Mutating a nanobody against a LysR-type helix-turn-helix protein

The target was an HTH LysR-type domain-containing protein from Pseudomonadota, and the sequence used may represent just one domain of it. The binder was a 113-residue nanobody, numbered here sequentially along its chain, as is the target.

Target sequence: MDTKWLEDFVSLAETRSFSRSAQLRHITQSAFSRRIQSLEAWAGTDLINRSSYPTTLTPAGEVLHAKALELLQSLQSIKSEMKDEHDPKSDNHPA

Starting nanobody: QVQLQESGGGLVQPGGSLRLSCAASGTNSGLGKVGWYRQAPGKERELVASISFLGDTEYAESVEGRFTISRDNVKNTLYLQMNSLKPEDTAMYYCRDYPSGSWGQGTQVTVSS

Folding the sequences together gives this model.
């Protein structure tokens, strides 16, 4: 499982369109669809209702969407914290 | 539940600028796609601008080129920079988080000579 698959899924949840999300993610629609299918295989369940127009999420997809937003935001926060730890030390001590 | 609070509204002359902010509380939840809406007296609420979690933007035709939406995912804060304001921009402005369906309370923007 790759964090780029979570970004793809978040985009699909927002656009409700495979073609629009593939365009925004700068890949072909067939490549985008295969990455979503890979995420579903990892999850062990369908995340997308492909029979609906516009595209909607399954109940499992709704759970993953909320958790993916939390995870991706946390990763951005961790990166910000790591930059702060590289600032010159002046007042923090490990012990 | 995500709670949203807008700020930065006010009274401004035509041609002026304002910067709106929308702060989210309950910061452990990442905001998803978010948008700014406005409602003028006697009119329906309309989308002004939206921005995806990954930063892709869309604008209403009436504000394109004058308004700029942005977000800070670390701070869970959204912004709307409004330049070249017109009397037609007078409205109550609301932010929305699409996944939660949450709305803010609104901030009034009034453009008059």
């Amino acid at each position: 499982m790759d964090t780029k698959w979570l970004e793809d899924f978040v985009s699909l949840a927002e656009t409700r369109s495979f073609s629009r999300s593939a365009q925004l993610r700068h890949i072909t629609q067939s490549a985008f669809s295969r990455r979503i299918q890979s995420l579903e295989a990892w999850a062990g369940t369908d995340l997308i209702n492909r029979s609906s127009y516009p595209t909607t999420l399954t109940p499992a997809g709704e759970v993953l969407h909320a958790k993916a937003l939390e995870l991706l935001q946390s990763l951005q926060s961790i990166k910000s914290e790591m930059k702060d730890e590289h600032d010159p030390k002046s007042d923090n001590h490990p012990a | 539940q995500v709670q949203l609070q807008e700020s930065g509204g006010g009274l401004v002359q035509p041609g002026g600028s304002l910067r709106l902010s929308c702060a989210a509380s309950g910061t452990n939840s990442g905001l998803g796609k978010v948008g700014w809406y406005r409602q003028a007296p006697g009119k329906e609420r309309e989308l002004v601008a939206s921005i995806s979690f990954l930063g892709d933007t869309e604008y209403a035709e009436s504000v394109e080129g004058r308004f700029t939406i942005s977000r800070d995912n670390v701070k869970n804060t959204l912004y709307l920079q409004m330049n070249s304001l017109k009397p037609e921009d007078t409205a109550m402005y609301y932010c929305r988080d699409y996944p939660s369906g949450s709305w803010g309370q609104g901030t009034q923007v009034t453009v008059s000579s």

The site lay on the target's helices, where nonpolar Val10, Leu24, Leu69 and Leu72 mixed with charged and polar residues such as Glu7, Glu14, Arg25, His65, Gln73 and Gln76. The nanobody met it with all three CDR loops and two framework residues, Asn73 and Val74. All structures and binding effects described here are computed estimates that only experiments could confirm. Each trial mutated the reference, meaning the best design so far, and was compared with it.

1. D56T replaced the binder's CDR2 Asp56, which rested against target Leu24. With this mutation, binding was predicted to hold about steady, and the reference stayed. The threonine only grazed target Arg20 and Leu24, and binder Lys33 lost its backbone hydrogen bond to target Glu14. Neither original contact seemed essential.

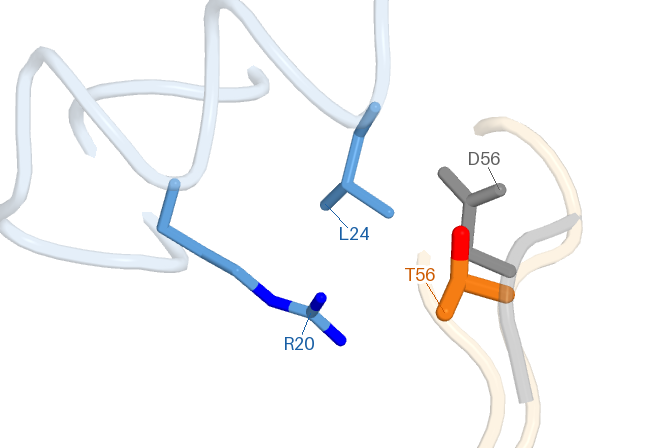
D56T near target Arg20 and Leu24, with the old side chain in gray, the new one in orange and target residues in blue. Dashes in these pictures mark polar contacts in a single prediction; the description keeps to bonds found in a majority of the models.

2. N28W and L54P changed CDR1 Asn28, which brushed target Glu70, and CDR2 Leu54, which lay against target Glu7 and Arg25. Together they were predicted to be highly detrimental to binding and were dropped. No reliable pose emerged. Proline may have distorted CDR2, or tryptophan may have been too bulky, but their effects could not be separated.

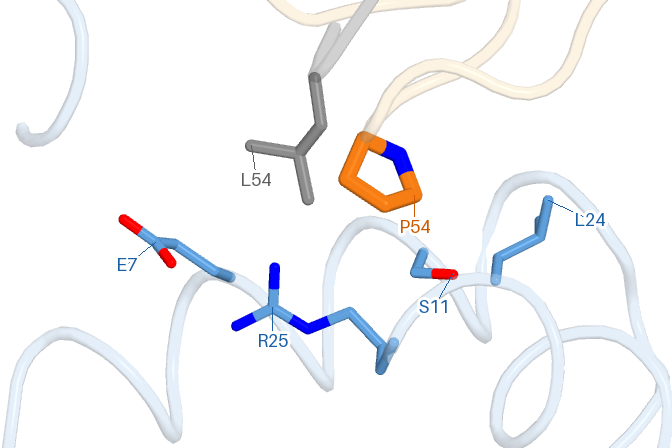
L54P with target Glu7, Ser11, Leu24 and Arg25.

3. K33M and F53Y altered two binder residues that each made a backbone hydrogen bond with target Glu14. Lys33 in CDR1 also leaned on that glutamate, while Phe53 in CDR2 sat against target Val10, Leu69 and Leu72. The variant's predicted binding was judged far worse than the reference's, and it was discarded. It could not be placed confidently. Losing a positive charge beside an acid, or bringing a hydroxyl into a nonpolar patch, could each have been costly.

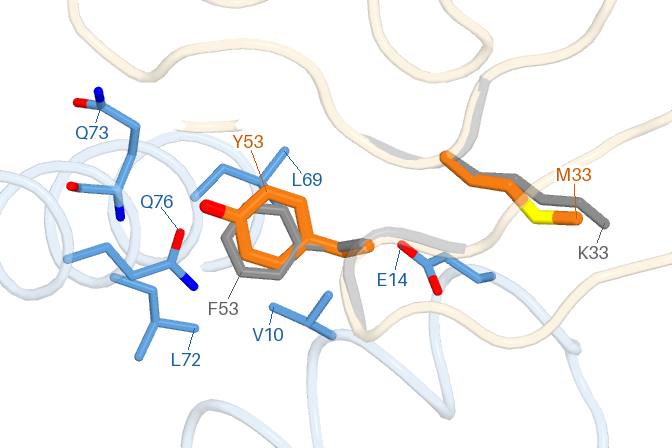
F53Y and K33M laid onto the earlier design's pose, with target Val10, Glu14, Leu69, Leu72, Gln73 and Gln76.

4. L54F put an aromatic ring in place of binder Leu54, which contacted target Glu7 and Arg25. Predicted binding barely changed, so leucine stayed. The ring lay against target Glu7, Val10 and Ser11. Binder Asn28 gained a hydrogen bond to target Lys67, while binder Asp56 left target Leu24. Gains and losses apparently balanced.

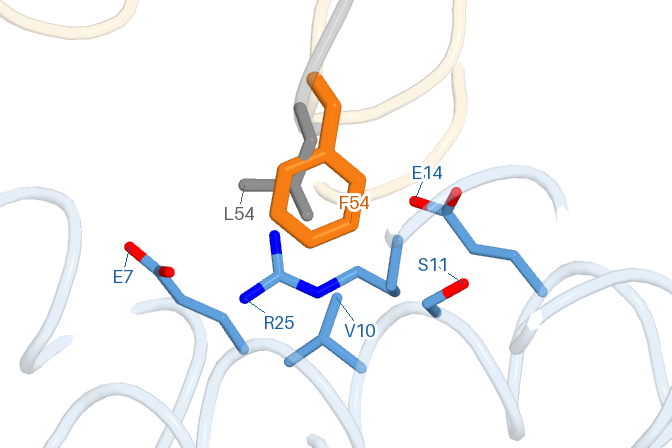
L54F with target Glu7, Val10, Ser11, Glu14 and Arg25.

5. S52A removed the hydroxyl from CDR2 Ser52, which scarcely reached target Glu14. Applied to this binder, it was predicted to be neutral and was not kept. Alanine made the same faint contact, suggesting that the hydroxyl contributed little.

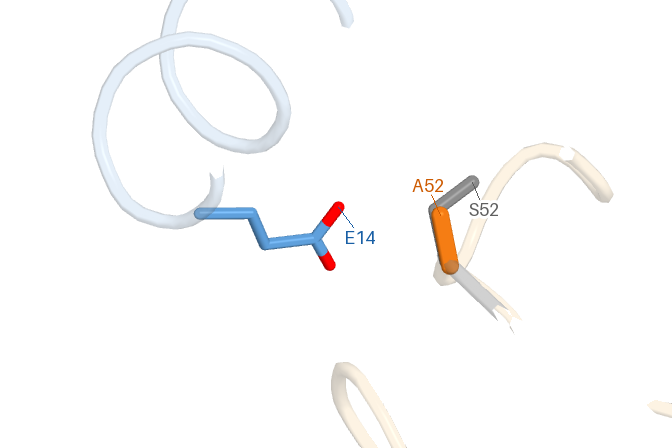
S52A beside target Glu14.

6. K33E reversed the charge of binder Lys33, which packed and hydrogen-bonded with target Glu14, and E58W replaced CDR2 Glu58, which skimmed target Arg20. Against the reference, predicted binding was judged much worse, and both were dropped. No dependable pose was found. Repulsion between the new glutamate and target Glu14 was plausible, though the tryptophan may also have been responsible.

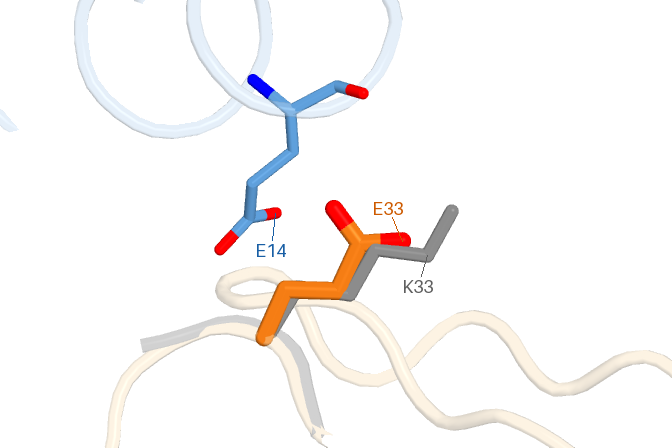
K33E laid onto the earlier design's pose, beside target Glu14.

7. L54Y introduced tyrosine where binder Leu54 met target Glu7 and Arg25. With this mutation, binding was predicted to weaken sharply, and the reference stood. The pose became uncertain. Since phenylalanine had been tolerated, the extra hydroxyl was the likely problem, through either its length or its need for a hydrogen-bond partner.

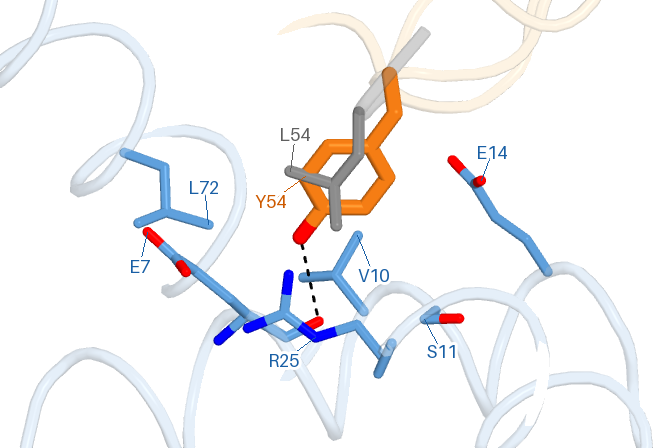
L54Y with target Glu7, Val10, Ser11, Glu14, Arg25 and Leu72.

8. P99R replaced CDR3 Pro99, which sat against target His65 and Leu69. It was predicted to benefit binding, and the variant became the reference. Arginine kept the contact with target His65 and exchanged Leu69 for Ala66. No salt bridge appeared, so the long side chain may simply have fitted this helix better, or removing proline may have relaxed the loop.

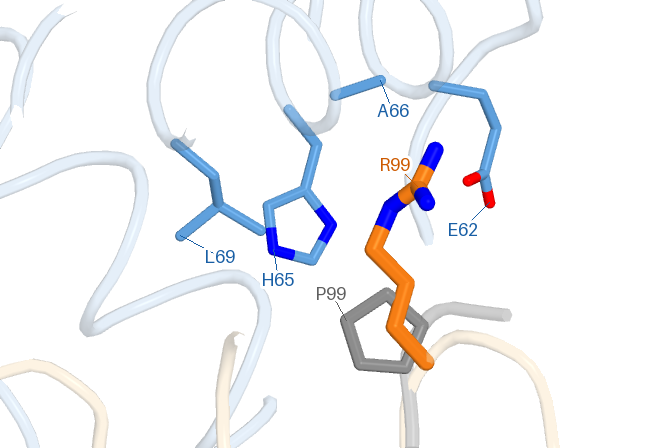
P99R with target Glu62, His65, Ala66 and Leu69.

9. N28G removed the side chain of binder Asn28, which lightly touched target Glu70. Predicted binding was judged about equivalent to that of the P99R reference, which stayed. Glycine remained at the edge of the interface. A salt bridge formed between binder Glu58 and target Arg20 without evident benefit, perhaps because water competes well with exposed charge pairs.

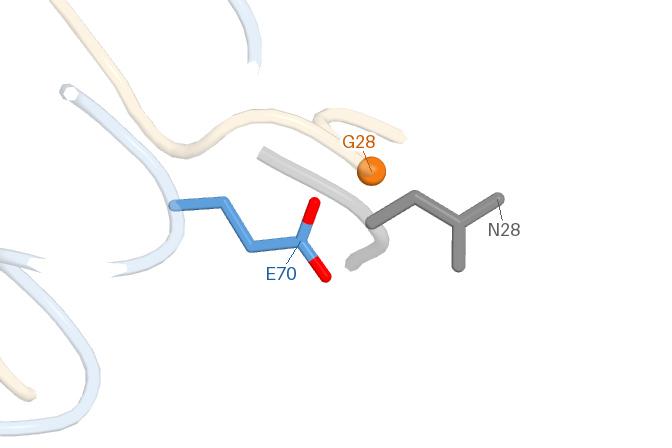
N28G near target Glu70.

10. F53S shrank binder Phe53, whose ring covered target Val10, Leu69 and Leu72. With serine there, binding was predicted to weaken, and the mutation was rejected. Serine kept the backbone hydrogen bond to target Glu14 and added another hydrogen bond to it, and binder Glu58 paired with target Arg20. However, the ring's packing vanished, as did binder Val74's backbone hydrogen bond to target Gln73. The new polar contacts apparently could not make up for uncovering the nonpolar patch.

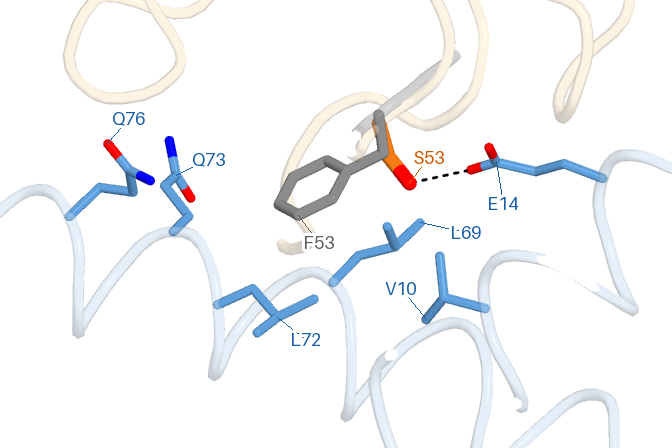
F53S with target Val10, Glu14, Leu69, Leu72, Gln73 and Gln76.

11. G30L enlarged CDR1 Gly30, which grazed target Leu69, Glu70 and Gln73, while L54M replaced binder Leu54, next to target Glu7 and Arg25. The pair was predicted to be very detrimental and was dropped. Leu30 found no stable contact, and binder Leu31 met target Leu69 and Gln73 instead. Met54 lay against target Glu7, Val10, Ser11 and Glu14, and both it and binder Ser52 hydrogen-bonded with Glu14. Meanwhile, binder Lys33 lost target Glu14, and binder Phe53 lost target Val10. This rearrangement probably cost more than it gained, though neither mutation could be singled out.

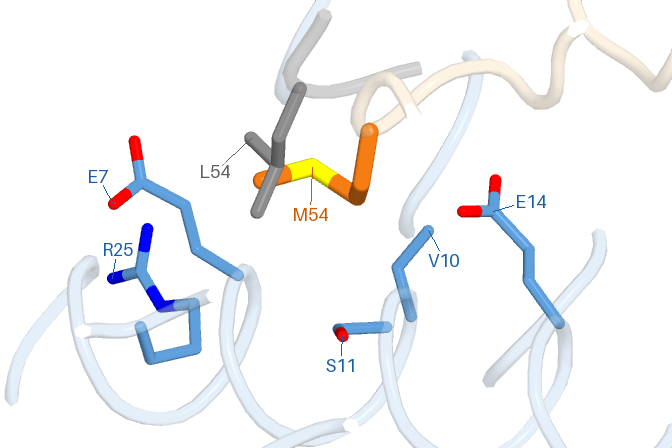
L54M with target Glu7, Val10, Ser11, Glu14 and Arg25.

12. G30Q and F53I changed binder Gly30, just within reach of target Leu69, Glu70 and Gln73, and binder Phe53, on the target's nonpolar patch. Predicted binding was judged far worse than the reference's, so neither was kept. No trustworthy pose resulted. Branched isoleucine may have been a poor substitute for a flat ring, or glutamine may have disturbed CDR1.

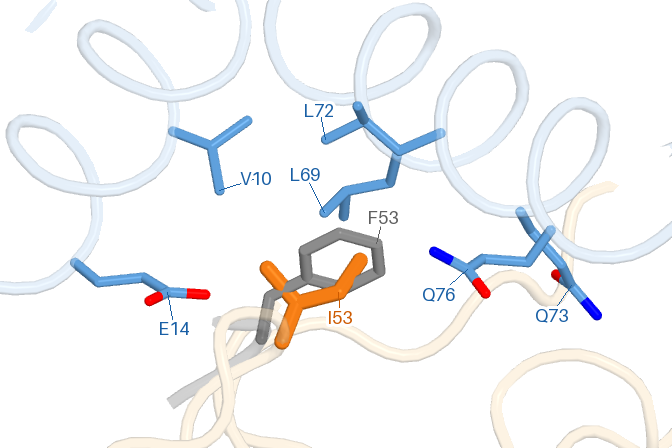
F53I with target Val10, Glu14, Leu69, Leu72, Gln73 and Gln76.

13. L54E placed an acid where binder Leu54 touched target Glu7 and Arg25. With it, predicted binding fell steeply, and leucine was retained. The complex could not be modelled with confidence. Repulsion from target Glu7 and Glu14 may have outweighed any attraction to Arg25. Like the tyrosine result, this suggested that polar groups fitted poorly here.

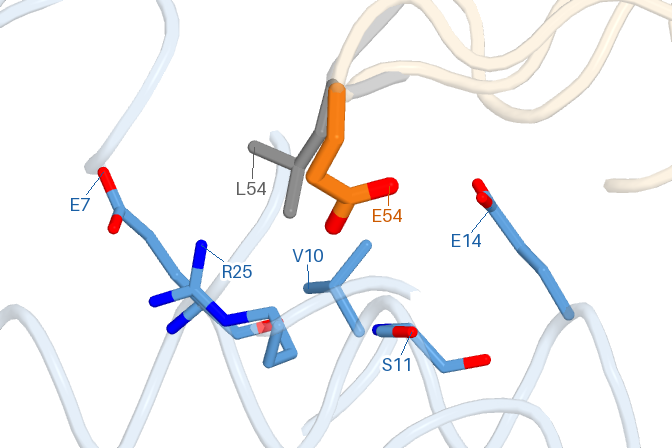
L54E laid onto the earlier design's pose, with target Glu7, Val10, Ser11, Glu14 and Arg25.

14. G30V added a short, branched side chain at binder Gly30, which had only slight contact with target Leu69, Glu70 and Gln73. It was predicted to be beneficial and joined P99R in the reference. Valine packed against all three residues, probably filling a shallow gap. The longer leucine and glutamine had been tried only alongside other mutations, so a size limit remained unproven.

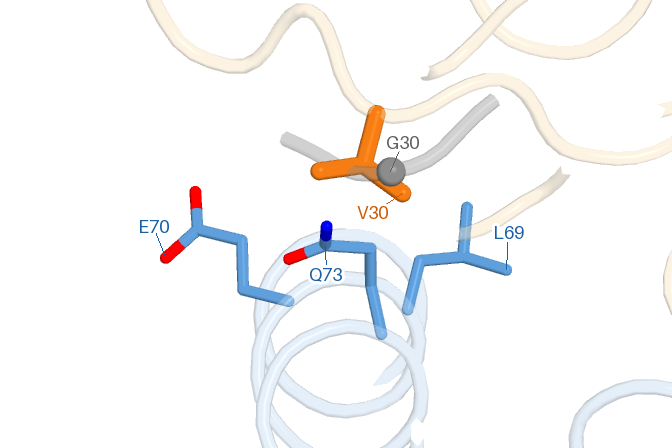
G30V with target Leu69, Glu70 and Gln73.

15. N28G was tried on the updated reference, where binder Asn28 still brushed target Glu70. Predicted binding was judged much the same, and asparagine stayed. Glycine made similarly faint contact, again suggesting that this side chain mattered little.

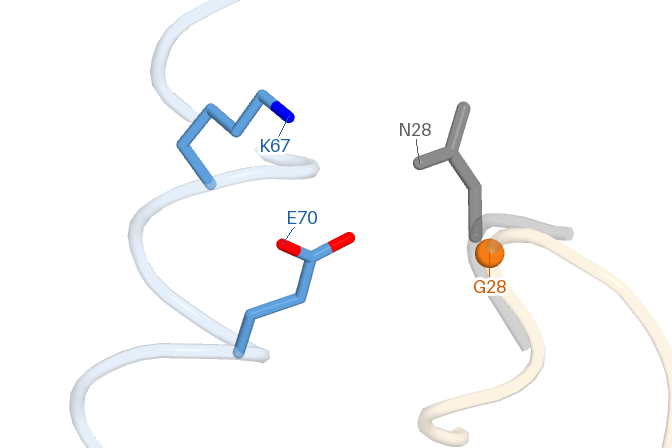
N28G near target Lys67 and Glu70.

16. S29Y changed CDR1 Ser29, which had no consistent target contact, and S52G trimmed binder Ser52, at the fringe of target Glu14. With both, binding was predicted to improve, and they entered the reference. Neither new residue gained contacts itself. Instead, binder Phe53 reached target Gln73 and binder Arg99 reached target Leu69, although binder Asp56 came close to the like-charged target Glu14. The loops may have settled more snugly, but neither mutation could be credited alone.

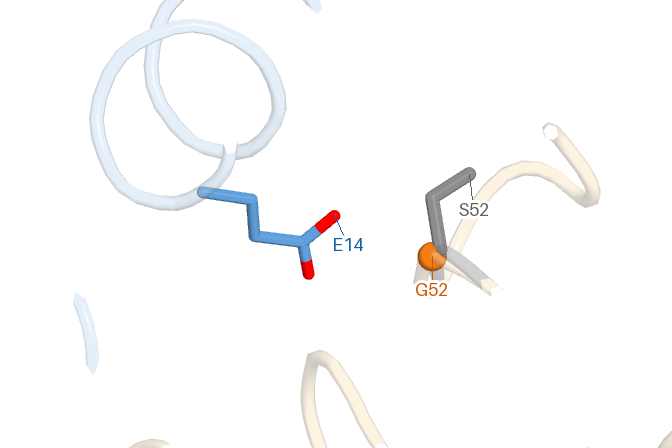
S52G beside target Glu14.

17. G52P and L54I replaced binder Gly52, barely in contact with target Glu14, and binder Leu54, against target Glu7 and Arg25. They were predicted to be strongly detrimental and were discarded. Proline still grazed target Glu14, while isoleucine packed against target Glu7 and Val10 and made a backbone hydrogen bond with Glu14. Binder Phe53 lost target Gln73, and binder Asp56 moved away from Glu14. These modest shifts did not explain so large a drop, though proline may have strained the loop.

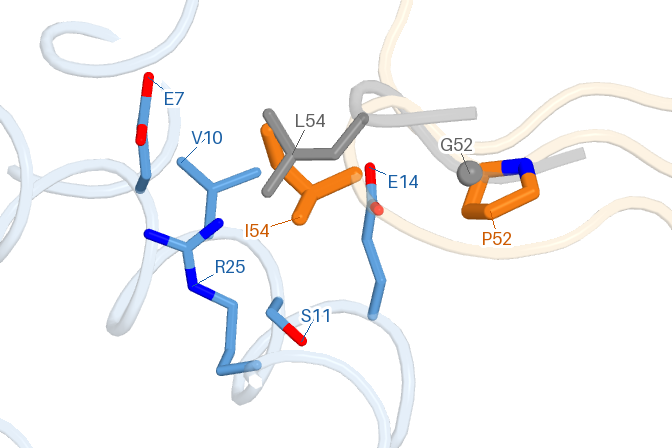
L54I and G52P with target Glu7, Val10, Ser11, Glu14 and Arg25.

18. G52R put a long, positive side chain at binder Gly52, which skimmed target Glu14. The variant's predicted binding was judged roughly equal to the reference's, and glycine stayed. Arginine lay against target Glu14 and Thr15, and binder Asp56 no longer crowded Glu14. However, the arginine also approached target Arg20, so one repulsion may have replaced another.

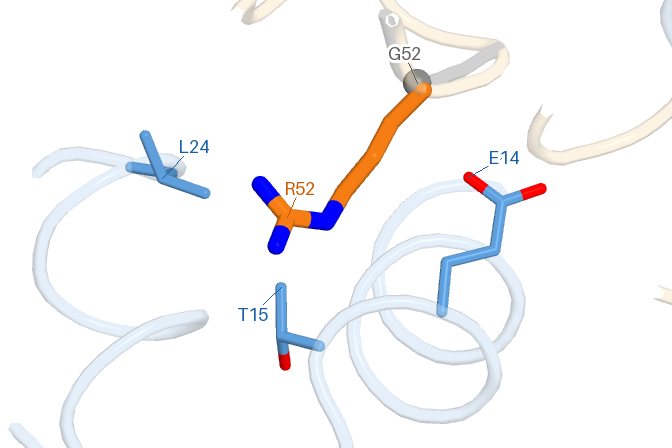
G52R with target Glu14, Thr15 and Leu24.

19. K33M, on its own, replaced binder Lys33, which leaned on target Glu14 and made a backbone hydrogen bond with it. With this mutation, binding was predicted to weaken greatly, and lysine was kept. No convincing pose remained. Methionine is similar in shape but uncharged, so the positive charge near target Glu14 probably mattered. This mutation might also have sufficed to cause the drop in trial 3.

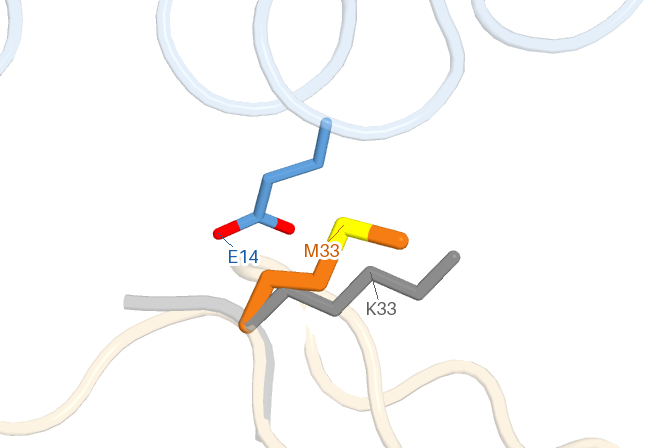
K33M laid onto the earlier design's pose, beside target Glu14.

The best design was the variant from trial 16, carrying S29Y, G30V, S52G and P99R. It had a confidently modelled interface and was predicted to bind far better than the starting nanobody.

Final nanobody: QVQLQESGGGLVQPGGSLRLSCAASGTNYVLGKVGWYRQAPGKERELVASIGFLGDTEYAESVEGRFTISRDNVKNTLYLQMNSLKPEDTAMYYCRDYRSGSWGQGTQVTVSS

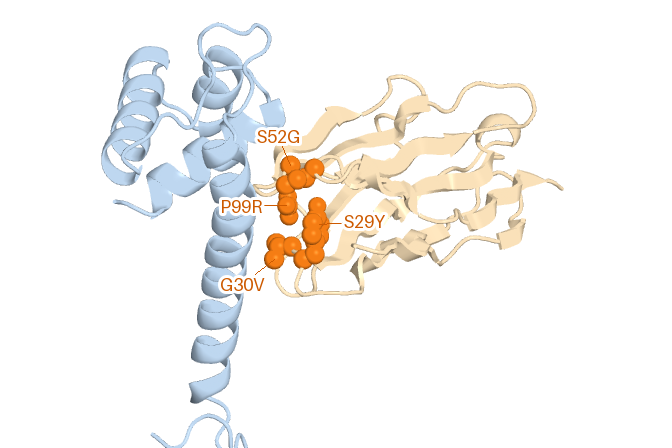
The whole final complex, with the target in pale blue, the binder in pale orange and the side chains that differ from the start as orange spheres.

For this target, the predictions favored a binder with positively charged Lys33 beside target Glu14 and the nonpolar ring of Phe53 over target Val10, Leu69 and Leu72. They favored leucine or phenylalanine at binder position 54, a compact valine at 30 against target Leu69, Glu70 and Gln73, and arginine at 99 along target His65, Ala66 and Leu69. Binder Tyr29 and Gly52 were supported only as a pair. Framework Asn73 and Val74 supplied hydrogen bonds and packing around target Gln73 and Gln76, but were never varied. Binder positions 28, 52 and 56 tolerated the single mutations tried.

The predictions argued against removing the positive charge at binder position 33, trading the ring at 53 for a small polar group, or putting tyrosine or glutamate at 54. Proline in CDR2 was also suspect, though it was tested only in pairs. Overall, they favored close packing against the target's helices over additional hydrogen bonds or salt bridges.